# Substitutions in a minibinder against a DUF2642 protein

The target is a DUF2642 domain-containing protein from Domibacillus.

Target sequence: MSSSSQDDQNIEHQEKRCDCCCIPGLESELKKLESQVISVITKSDIEFTGRLIRVDSYILVLKDIDEPTPTFIYISLCEISAFIFITPLNS

Starting binder sequence: QSLELLRFRFVEIEEDGKTGFFLEAEIRNKKGREYLVTQFMKKPTKTDIDFFKKKIEKLKEEN

Here is the predicted structure of the unmutated complex.
């Protein structure tokens, strides 16, 4: 950033990308669900369903288990508005 | 009659100064097995809750 304008007034103080990662606890809760099938809803209202392969600070990876061919879906945590999972009761 | 919504709960959780929300729905499928469907998100609106309930109905029909 050789000549950055310091008053961009956007939340560009350092992380304009971080603005979209504002769901508190998202990464930590997703990490508890690795290996489980979940649904992820993005801020553009697109829903992806698959097995949660891994989560890090920036992305998660889903494996679509309903497709005939293995499909891996990479989703930025910044794009996530919600996720859904199912827990068996009374097994 | 093959699937039924047994209970719905809205749970607010505060951890480390952060607030997360769980929408929880307990359902029973046609085999009598019970499941808890949980959605994690920022503070839900009435529309978000309605959308979640519709997704549960769709899931029940496909299982």
């Amino acid at each position: 950033m050789s000549s950055s304008s310091q008053d961009d007034q956007n939340i560009e103080h350092q992380e304009k990308r971080c603005d979209c990662c504002c769901i508190p606890g998202l990464e930590s809760e997703l990490k508890k669900l690795e290996s489980q099938v979940i649904s992820v809803i993005t801020k553009s209202d697109i829903e992806f369903t698959g097995r949660l392969i891994r989560v890090d600070s920036y992305i998660l990876v889903l494996k679509d288990i309903d497709e005939p061919t293995p499909t891996f879906i990479y989703i930025s945590l910044c794009e996530i508005s919600a996720f859904i999972f199912i827990t068996p009761l009374n097994s | 009659q093959s699937l039924e919504l047994l209970r719905f709960r809205f749970v607010e959780i505060e951890e480390d100064g952060k607030t997360g929300f769980f929408l929880e729905a307990e359902i029973r499928n046609k085999k009598g097995r019970e499941y808890l469907v949980t959605q994690f998100m920022k503070k839900p609106t009435k529309t978000d809750i309605d959308f979640f309930k519709k997704k549960i109905e769709k899931l029940k029909e496909e299982n």

Nothing here is measured at the bench: all structures and effects on binding are a model's predictions.

## F to M at position 22, L to Q at position 36

Problem: If the starting binder acquires these substitutions, which way does binding move?

Solution: Probably nowhere, so the start remains the parent sequence. On neighbouring binder strands, M22 still rests against target E29, while Q36 keeps the backbone hydrogen bond to target T87 and the packing on L89. Backbone pairing needs no particular side chain, which may explain the tolerance.

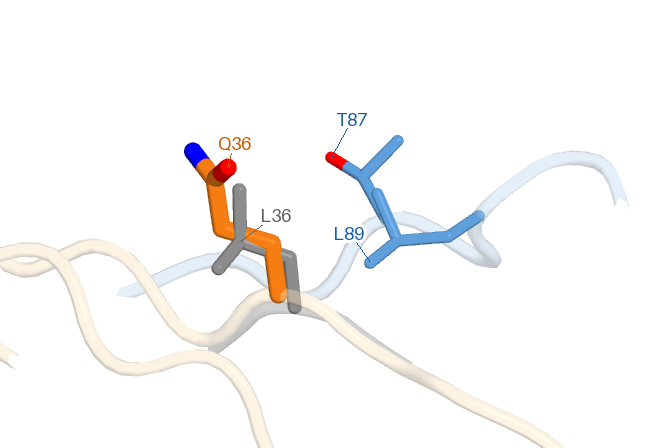
L to Q at position 36 beside target T87 and L89, with the old side chain gray, the new orange and the target blue. Here and below, any dashes link polar atoms that lie close in one sampled model; only those that persist from model to model count as bonds in the text.

## Y to W at position 35, F to L at position 40

Problem: What consequence does this pair have for binding?

Solution: Predicted binding becomes far weaker. In the parent's third strand, Y35 covers target I86 and P88, while F40 nestles among target I23, G25, L26, E29 and F83. Leucine may fill that site poorly, but the design has no reliable pose to show this.

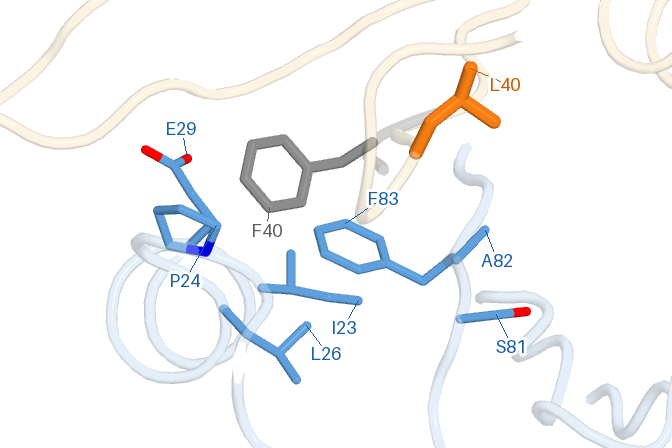
F to L at position 40, near target I23, L26, E29 and F83.

## Y to H at position 35, F to R at position 40

Problem: Would these substitutions hurt how the binder sticks?

Solution: Yes, they are predicted to hurt badly, and no trustworthy complex emerges. Histidine offers target I86 and P88 a smaller, more polar ring, and arginine brings charge into a largely nonpolar site. Either could be responsible.

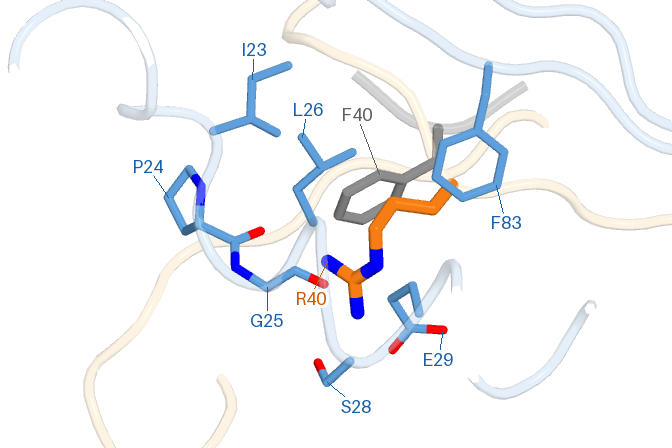
F to R at position 40, near target I23, E29 and F83.

## K to L at position 18, T to V at position 38

Problem: Will this pair let the binder engage more strongly?

Solution: No, far less strongly in the prediction, with an uncertain pose. The parent's K18 touches target loop residue P24, and its T38 pairs with and packs against target F85. Valine resembles threonine in shape and suits strands, so these contacts do not readily explain the loss.

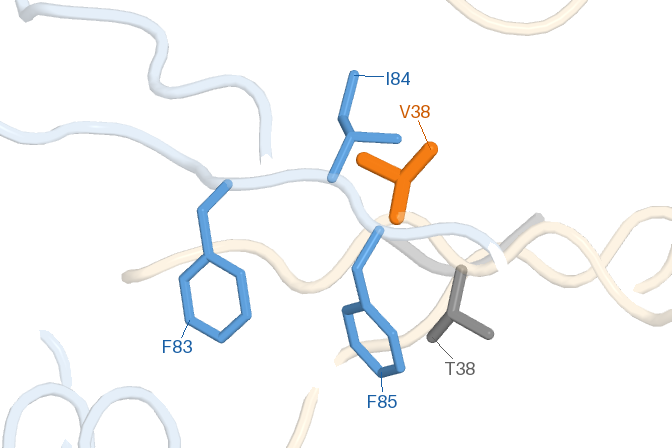
T to V at position 38, opposite target F83, I84 and F85.

## T to E at position 38, F to Y at position 40

Problem: Would this design bind any differently from the parent sequence?

Solution: Yes, it is modelled to bind more weakly, in a different pose. Binder E38 now touches target A82, binder Y40 finds no stable partner, and their backbone bonds to target F85 and F83 disappear. Charge beside target F85 may disfavor the original pairing, though neither substitution is isolated.

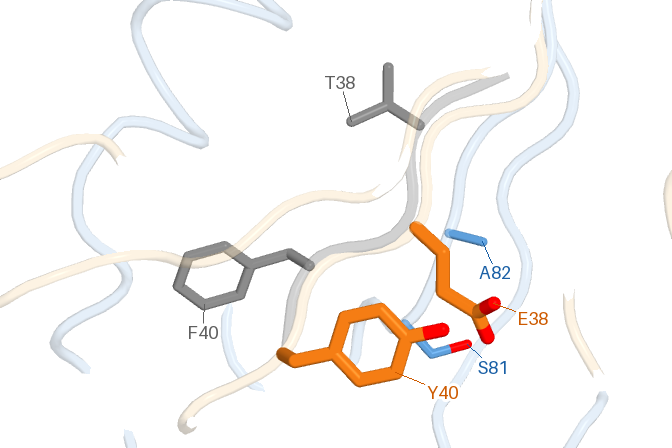
T to E at position 38 and F to Y at position 40, with target S81 and A82.

## T to L at position 38, L to A at position 59

Problem: Suppose the parent sequence takes this pair: where does binding go?

Solution: Sharply downward, most likely, and the binder cannot be placed reliably. Leucine may fit against target F85 less well than threonine, while alanine in the binder's helix probably gives up a glancing contact with target I86.

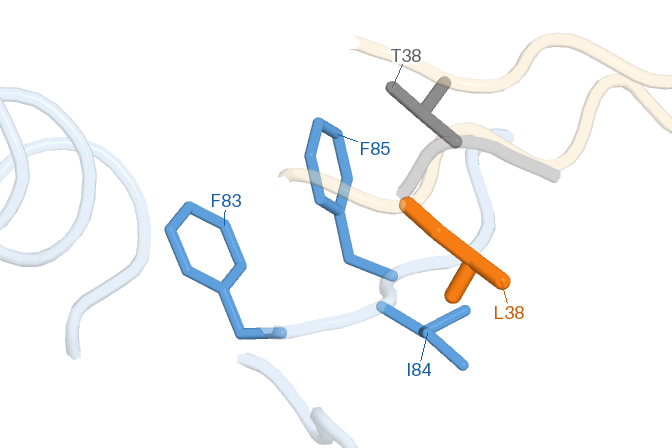
T to L at position 38, facing target F83, I84 and F85.

## F to V at position 22, T to F at position 38

Problem: What do these substitutions do to binding?

Solution: Computed binding becomes much weaker, without a dependable pose. Valine shortens the side chain that reaches target E29, and phenylalanine may crowd target F85 where the two chains' strands meet.

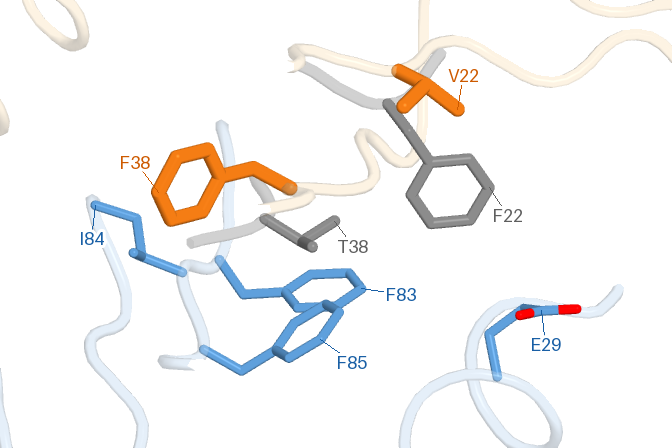
F to V at position 22 and T to F at position 38, with target E29 and F85.

## T to Q at position 38, K to H at position 55

Problem: Would this pair harm the binder's hold?

Solution: Yes, severe harm is predicted, and no convincing complex forms. In the parent's helix, K55 makes a salt bridge with target E47 and lies against I84, a role that short, mostly neutral histidine is unlikely to fill. Every replacement of binder T38 accompanies a loss, suggesting threonine matters, although it never changes alone.

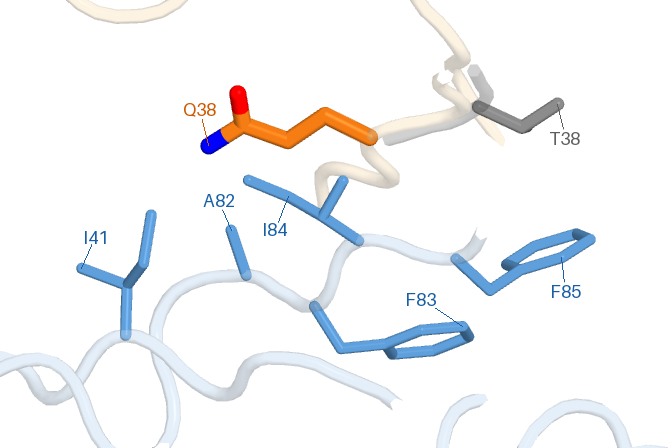
T to Q at position 38, near target F83, I84 and F85.

## E to I at position 34, F to Y at position 40

Problem: Will these substitutions tighten the binder's grip?

Solution: No, the expected grip is far weaker, and the pose is unresolved. The parent's E34 pairs with the backbone of target L89 and hydrogen-bonds to N90. Nonpolar, branched isoleucine may suit that loop poorly, but its effect cannot be separated from the tyrosine's here.

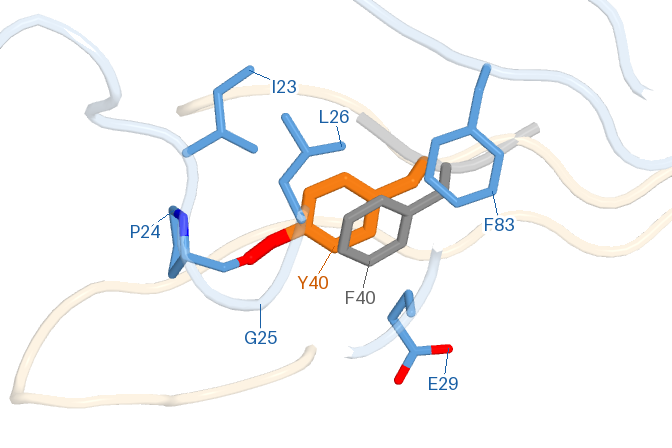
F to Y at position 40, among target I23, L26, E29 and F83.

## L to V at position 36, K to Y at position 42

Problem: Would this pair leave binding any different?

Solution: Yes, weaker in the prediction. Binder V36 retains target T87 and L89. In the binder's loop, Y42 touches target P24 as well as I23, while binder F40 loses target G25. Removing the flexible, charged lysine may cost more than the ring adds.

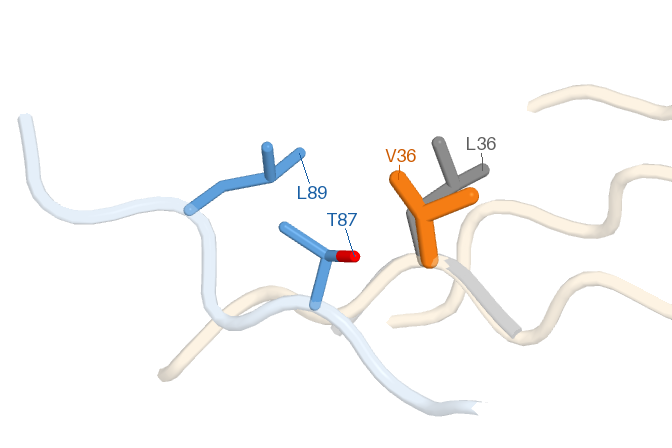
L to V at position 36, beside target T87 and L89.

## Q to M at position 39, F to H at position 51

Problem: If the parent sequence gains these substitutions, which direction does binding take?

Solution: Strongly upward, most likely, and this design becomes the parent sequence. In the binder's helix, F51 has no steady partner, whereas H51 packs against target I41 and hydrogen-bonds to D45 and E47. A ring able to donate hydrogen bonds plausibly suits this acidic patch. Binder M39 keeps glutamine's contacts with target A82 and I84 but better matches their nonpolar character. Either substitution, or both, may drive the gain.

Elsewhere, binder K42 gains a backbone bond with target S81, binder T47 reaches target D45, and binder F40 trades target G25 for F85.

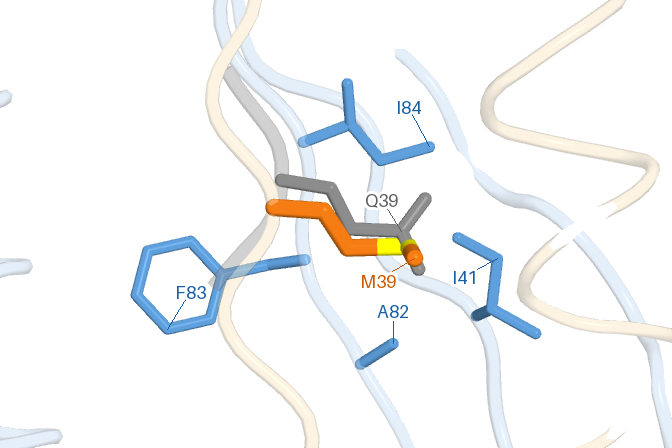
Q to M at position 39, with target I41, A82, F83 and I84.

## E to Q at position 34, Y to W at position 35

Problem: What effect does this pair have on binding?

Solution: Essentially none is predicted, and the parent sequence stays. Binder Q34 keeps its backbone bond with target L89 while exchanging N90 for S91, and binder W35 still covers target I86 and P88. Tolerance of tryptophan here points toward leucine at position 40 as the earlier culprit, though the parent differs.

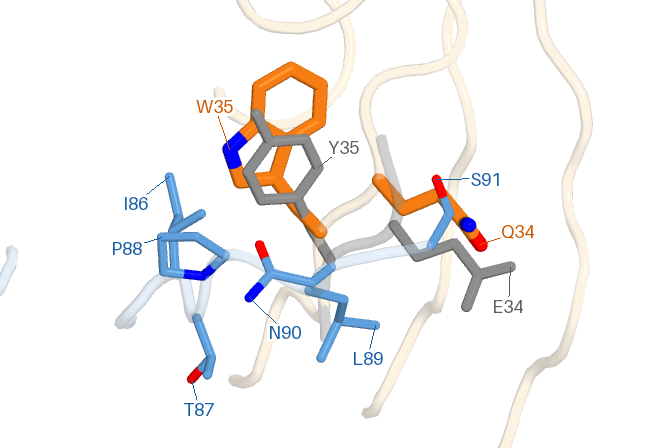
E to Q at position 34 and Y to W at position 35, along target I86 through S91.

## F to Y at position 40, D to L at position 48

Problem: Would these substitutions hurt binding?

Solution: No, they are expected to help, and both carry into the new parent sequence. Binder Y40 preserves phenylalanine's contacts and adds a hydrogen bond to target E29. In the binder's helix, L48 gives up aspartate's hydrogen bond to target S81 but packs against I41, S81 and A82. It also removes a negative charge near the target's acidic patch.

Both changes may contribute. The earlier losses involving binder Y40 probably reflect its companion substitutions or the older parent.

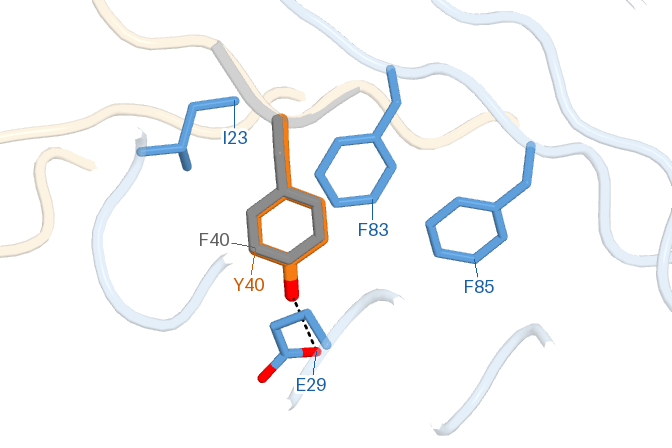
F to Y at position 40, with target I23, E29, F83 and F85.

## K to M at position 55, L to F at position 59

Problem: Will this design engage the target more strongly?

Solution: No, less strongly, by prediction. Binder M55 still lies against target I84 but loses lysine's salt bridge to E47 and hydrogen bond to S39. Binder F59 touches target I86 as leucine does, and binder T47 loses target D45. The missing amino group is the likeliest cause.

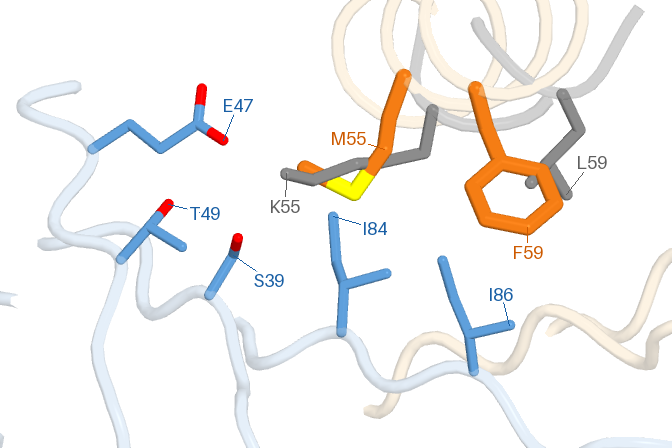
K to M at position 55 and L to F at position 59, with target S39, E47, I84 and I86.

## E to D at position 34, L to M at position 48

Problem: Would this pair change how well the binder holds on?

Solution: Yes, its modelled hold is weaker. The shorter binder D34 stays paired with target L89 but loses N90, and binder M48 keeps target I41 and S81 but loses A82. Each conservative substitution thus trims the interface.

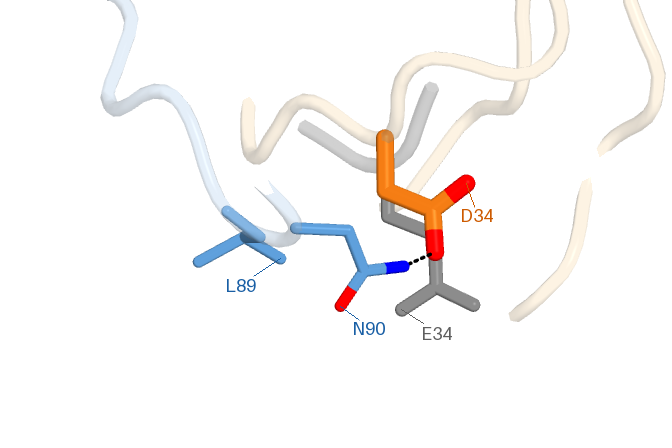
E to D at position 34, beside target L89 and N90.

## Y to K at position 35, F to K at position 52

Problem: With these lysines in the parent sequence, which way would binding move?

Solution: Far downward, most likely, with no credible pose. Binder position 35 loses the ring that covers target I86 and P88. The parent's F52 only grazes target I84, so a charge there may instead disturb how the helix packs within the binder.

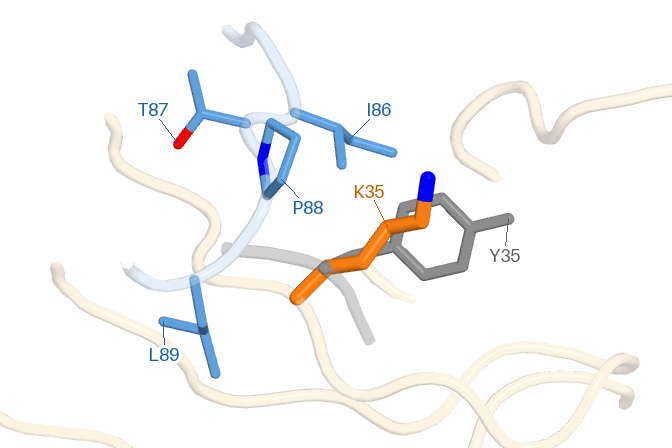
Y to K at position 35, near target I86 and P88.

## G to D at position 32, K to W at position 42

Problem: What follows for binding from these substitutions?

Solution: Predicted binding becomes far weaker. The parent's K42 hydrogen-bonds to the backbone of target C20 and C22 and pairs with S81. Tryptophan lies against target C22, I23 and P24 but makes none of those bonds. Binder D32 loses glycine's backbone bond to target N90, and binder Y40 its bond to target E29. New packing apparently cannot replace these polar links.

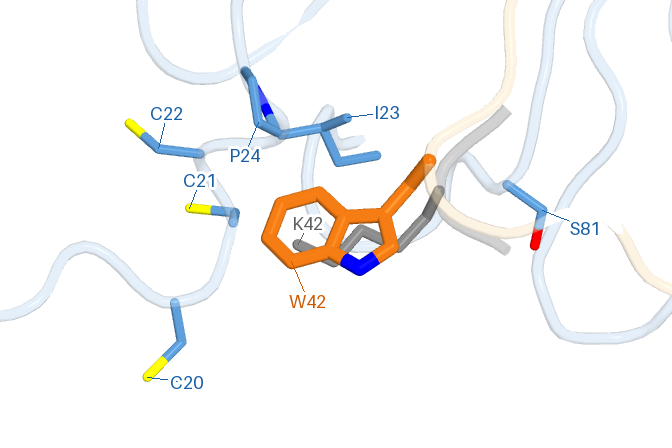
K to W at position 42, with target C20 through P24 and S81.

## R to G at position 33, E to D at position 34

Problem: Would this pair impair binding?

Solution: Yes, it is predicted to. The parent's R33 only brushes target N90, but glycine may loosen the strand, and binder D34 again loses target N90. Farther along, binder Y35 parts from target P88, and binder Y40 loses its hydrogen bond to target E29.

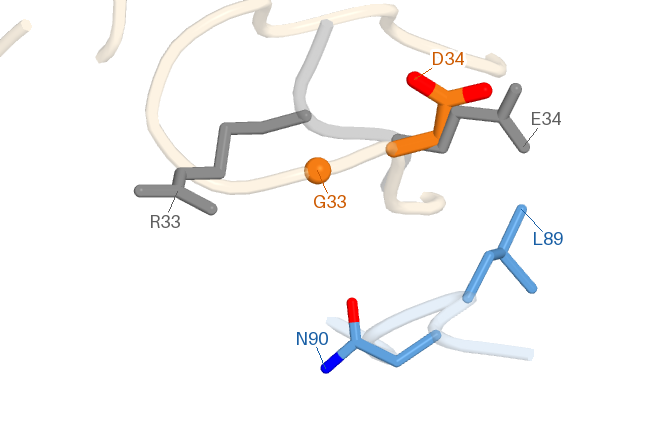
R to G at position 33 and E to D at position 34, beside target L89 and N90.

## E to L at position 26, L to I at position 48

Problem: Will these substitutions let the binder attach more strongly?

Solution: No, about as strongly in the prediction, so the parent sequence stays. Binder L26 only skims target L89, and binder I48 keeps target I41 and A82 while losing S81. Those two nonpolar contacts may be what position 48 mainly supplies.

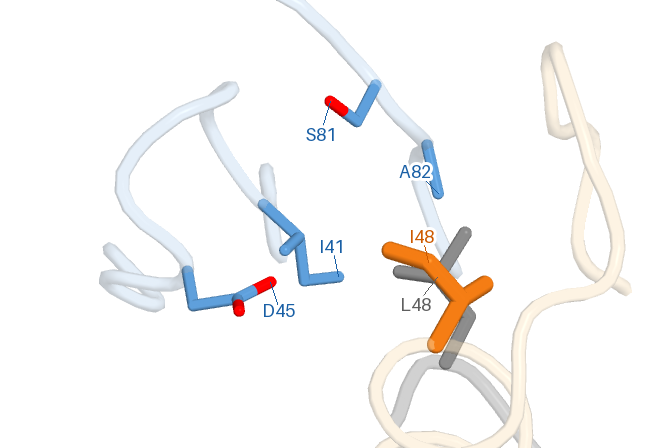
L to I at position 48, with target I41, D45, S81 and A82.

## What this target wants from a binder

The best design combines Q to M at position 39, F to Y at position 40, D to L at position 48 and F to H at position 51. It is predicted to bind far better than the start, through a confidently modelled interface.

Final binder sequence: QSLELLRFRFVEIEEDGKTGFFLEAEIRNKKGREYLVTMYMKKPTKTLIDHFKKKIEKLKEEN

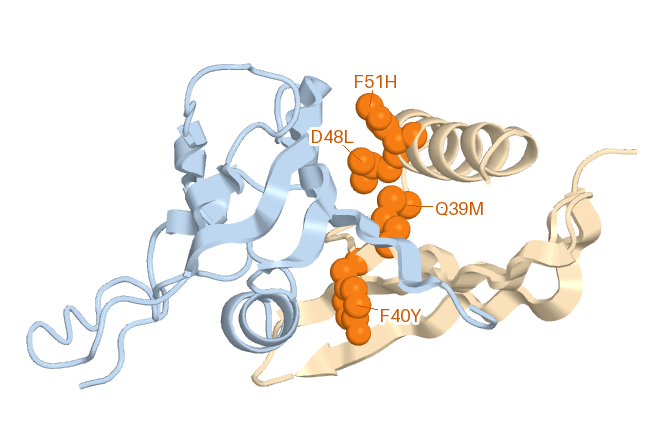
The final complex, with the target pale blue, the binder pale orange and side chains that differ from the start as orange spheres.

The predictions favor backbone pairing of binder positions 34, 36, 38, 40 and 42 with target L89, T87, F85, F83 and S81. Side-chain preferences are inferred from paired substitutions. Along this stretch of the binder they are glutamate or glutamine at 34, a large aromatic at 35, threonine at 38, methionine at 39, tyrosine at 40 to reach target E29, and lysine at 42 for the target's cysteine-rich loop.

On the binder's helix, they favor leucine or isoleucine at 48 against target I41 and A82, histidine at 51 for target D45 and E47, and lysine at 55 for target E47 and S39.

They argue against replacing binder T38, K42 or K55, shortening position 34 to aspartate, removing the ring at 40, or putting lysines at 35 and 52 together.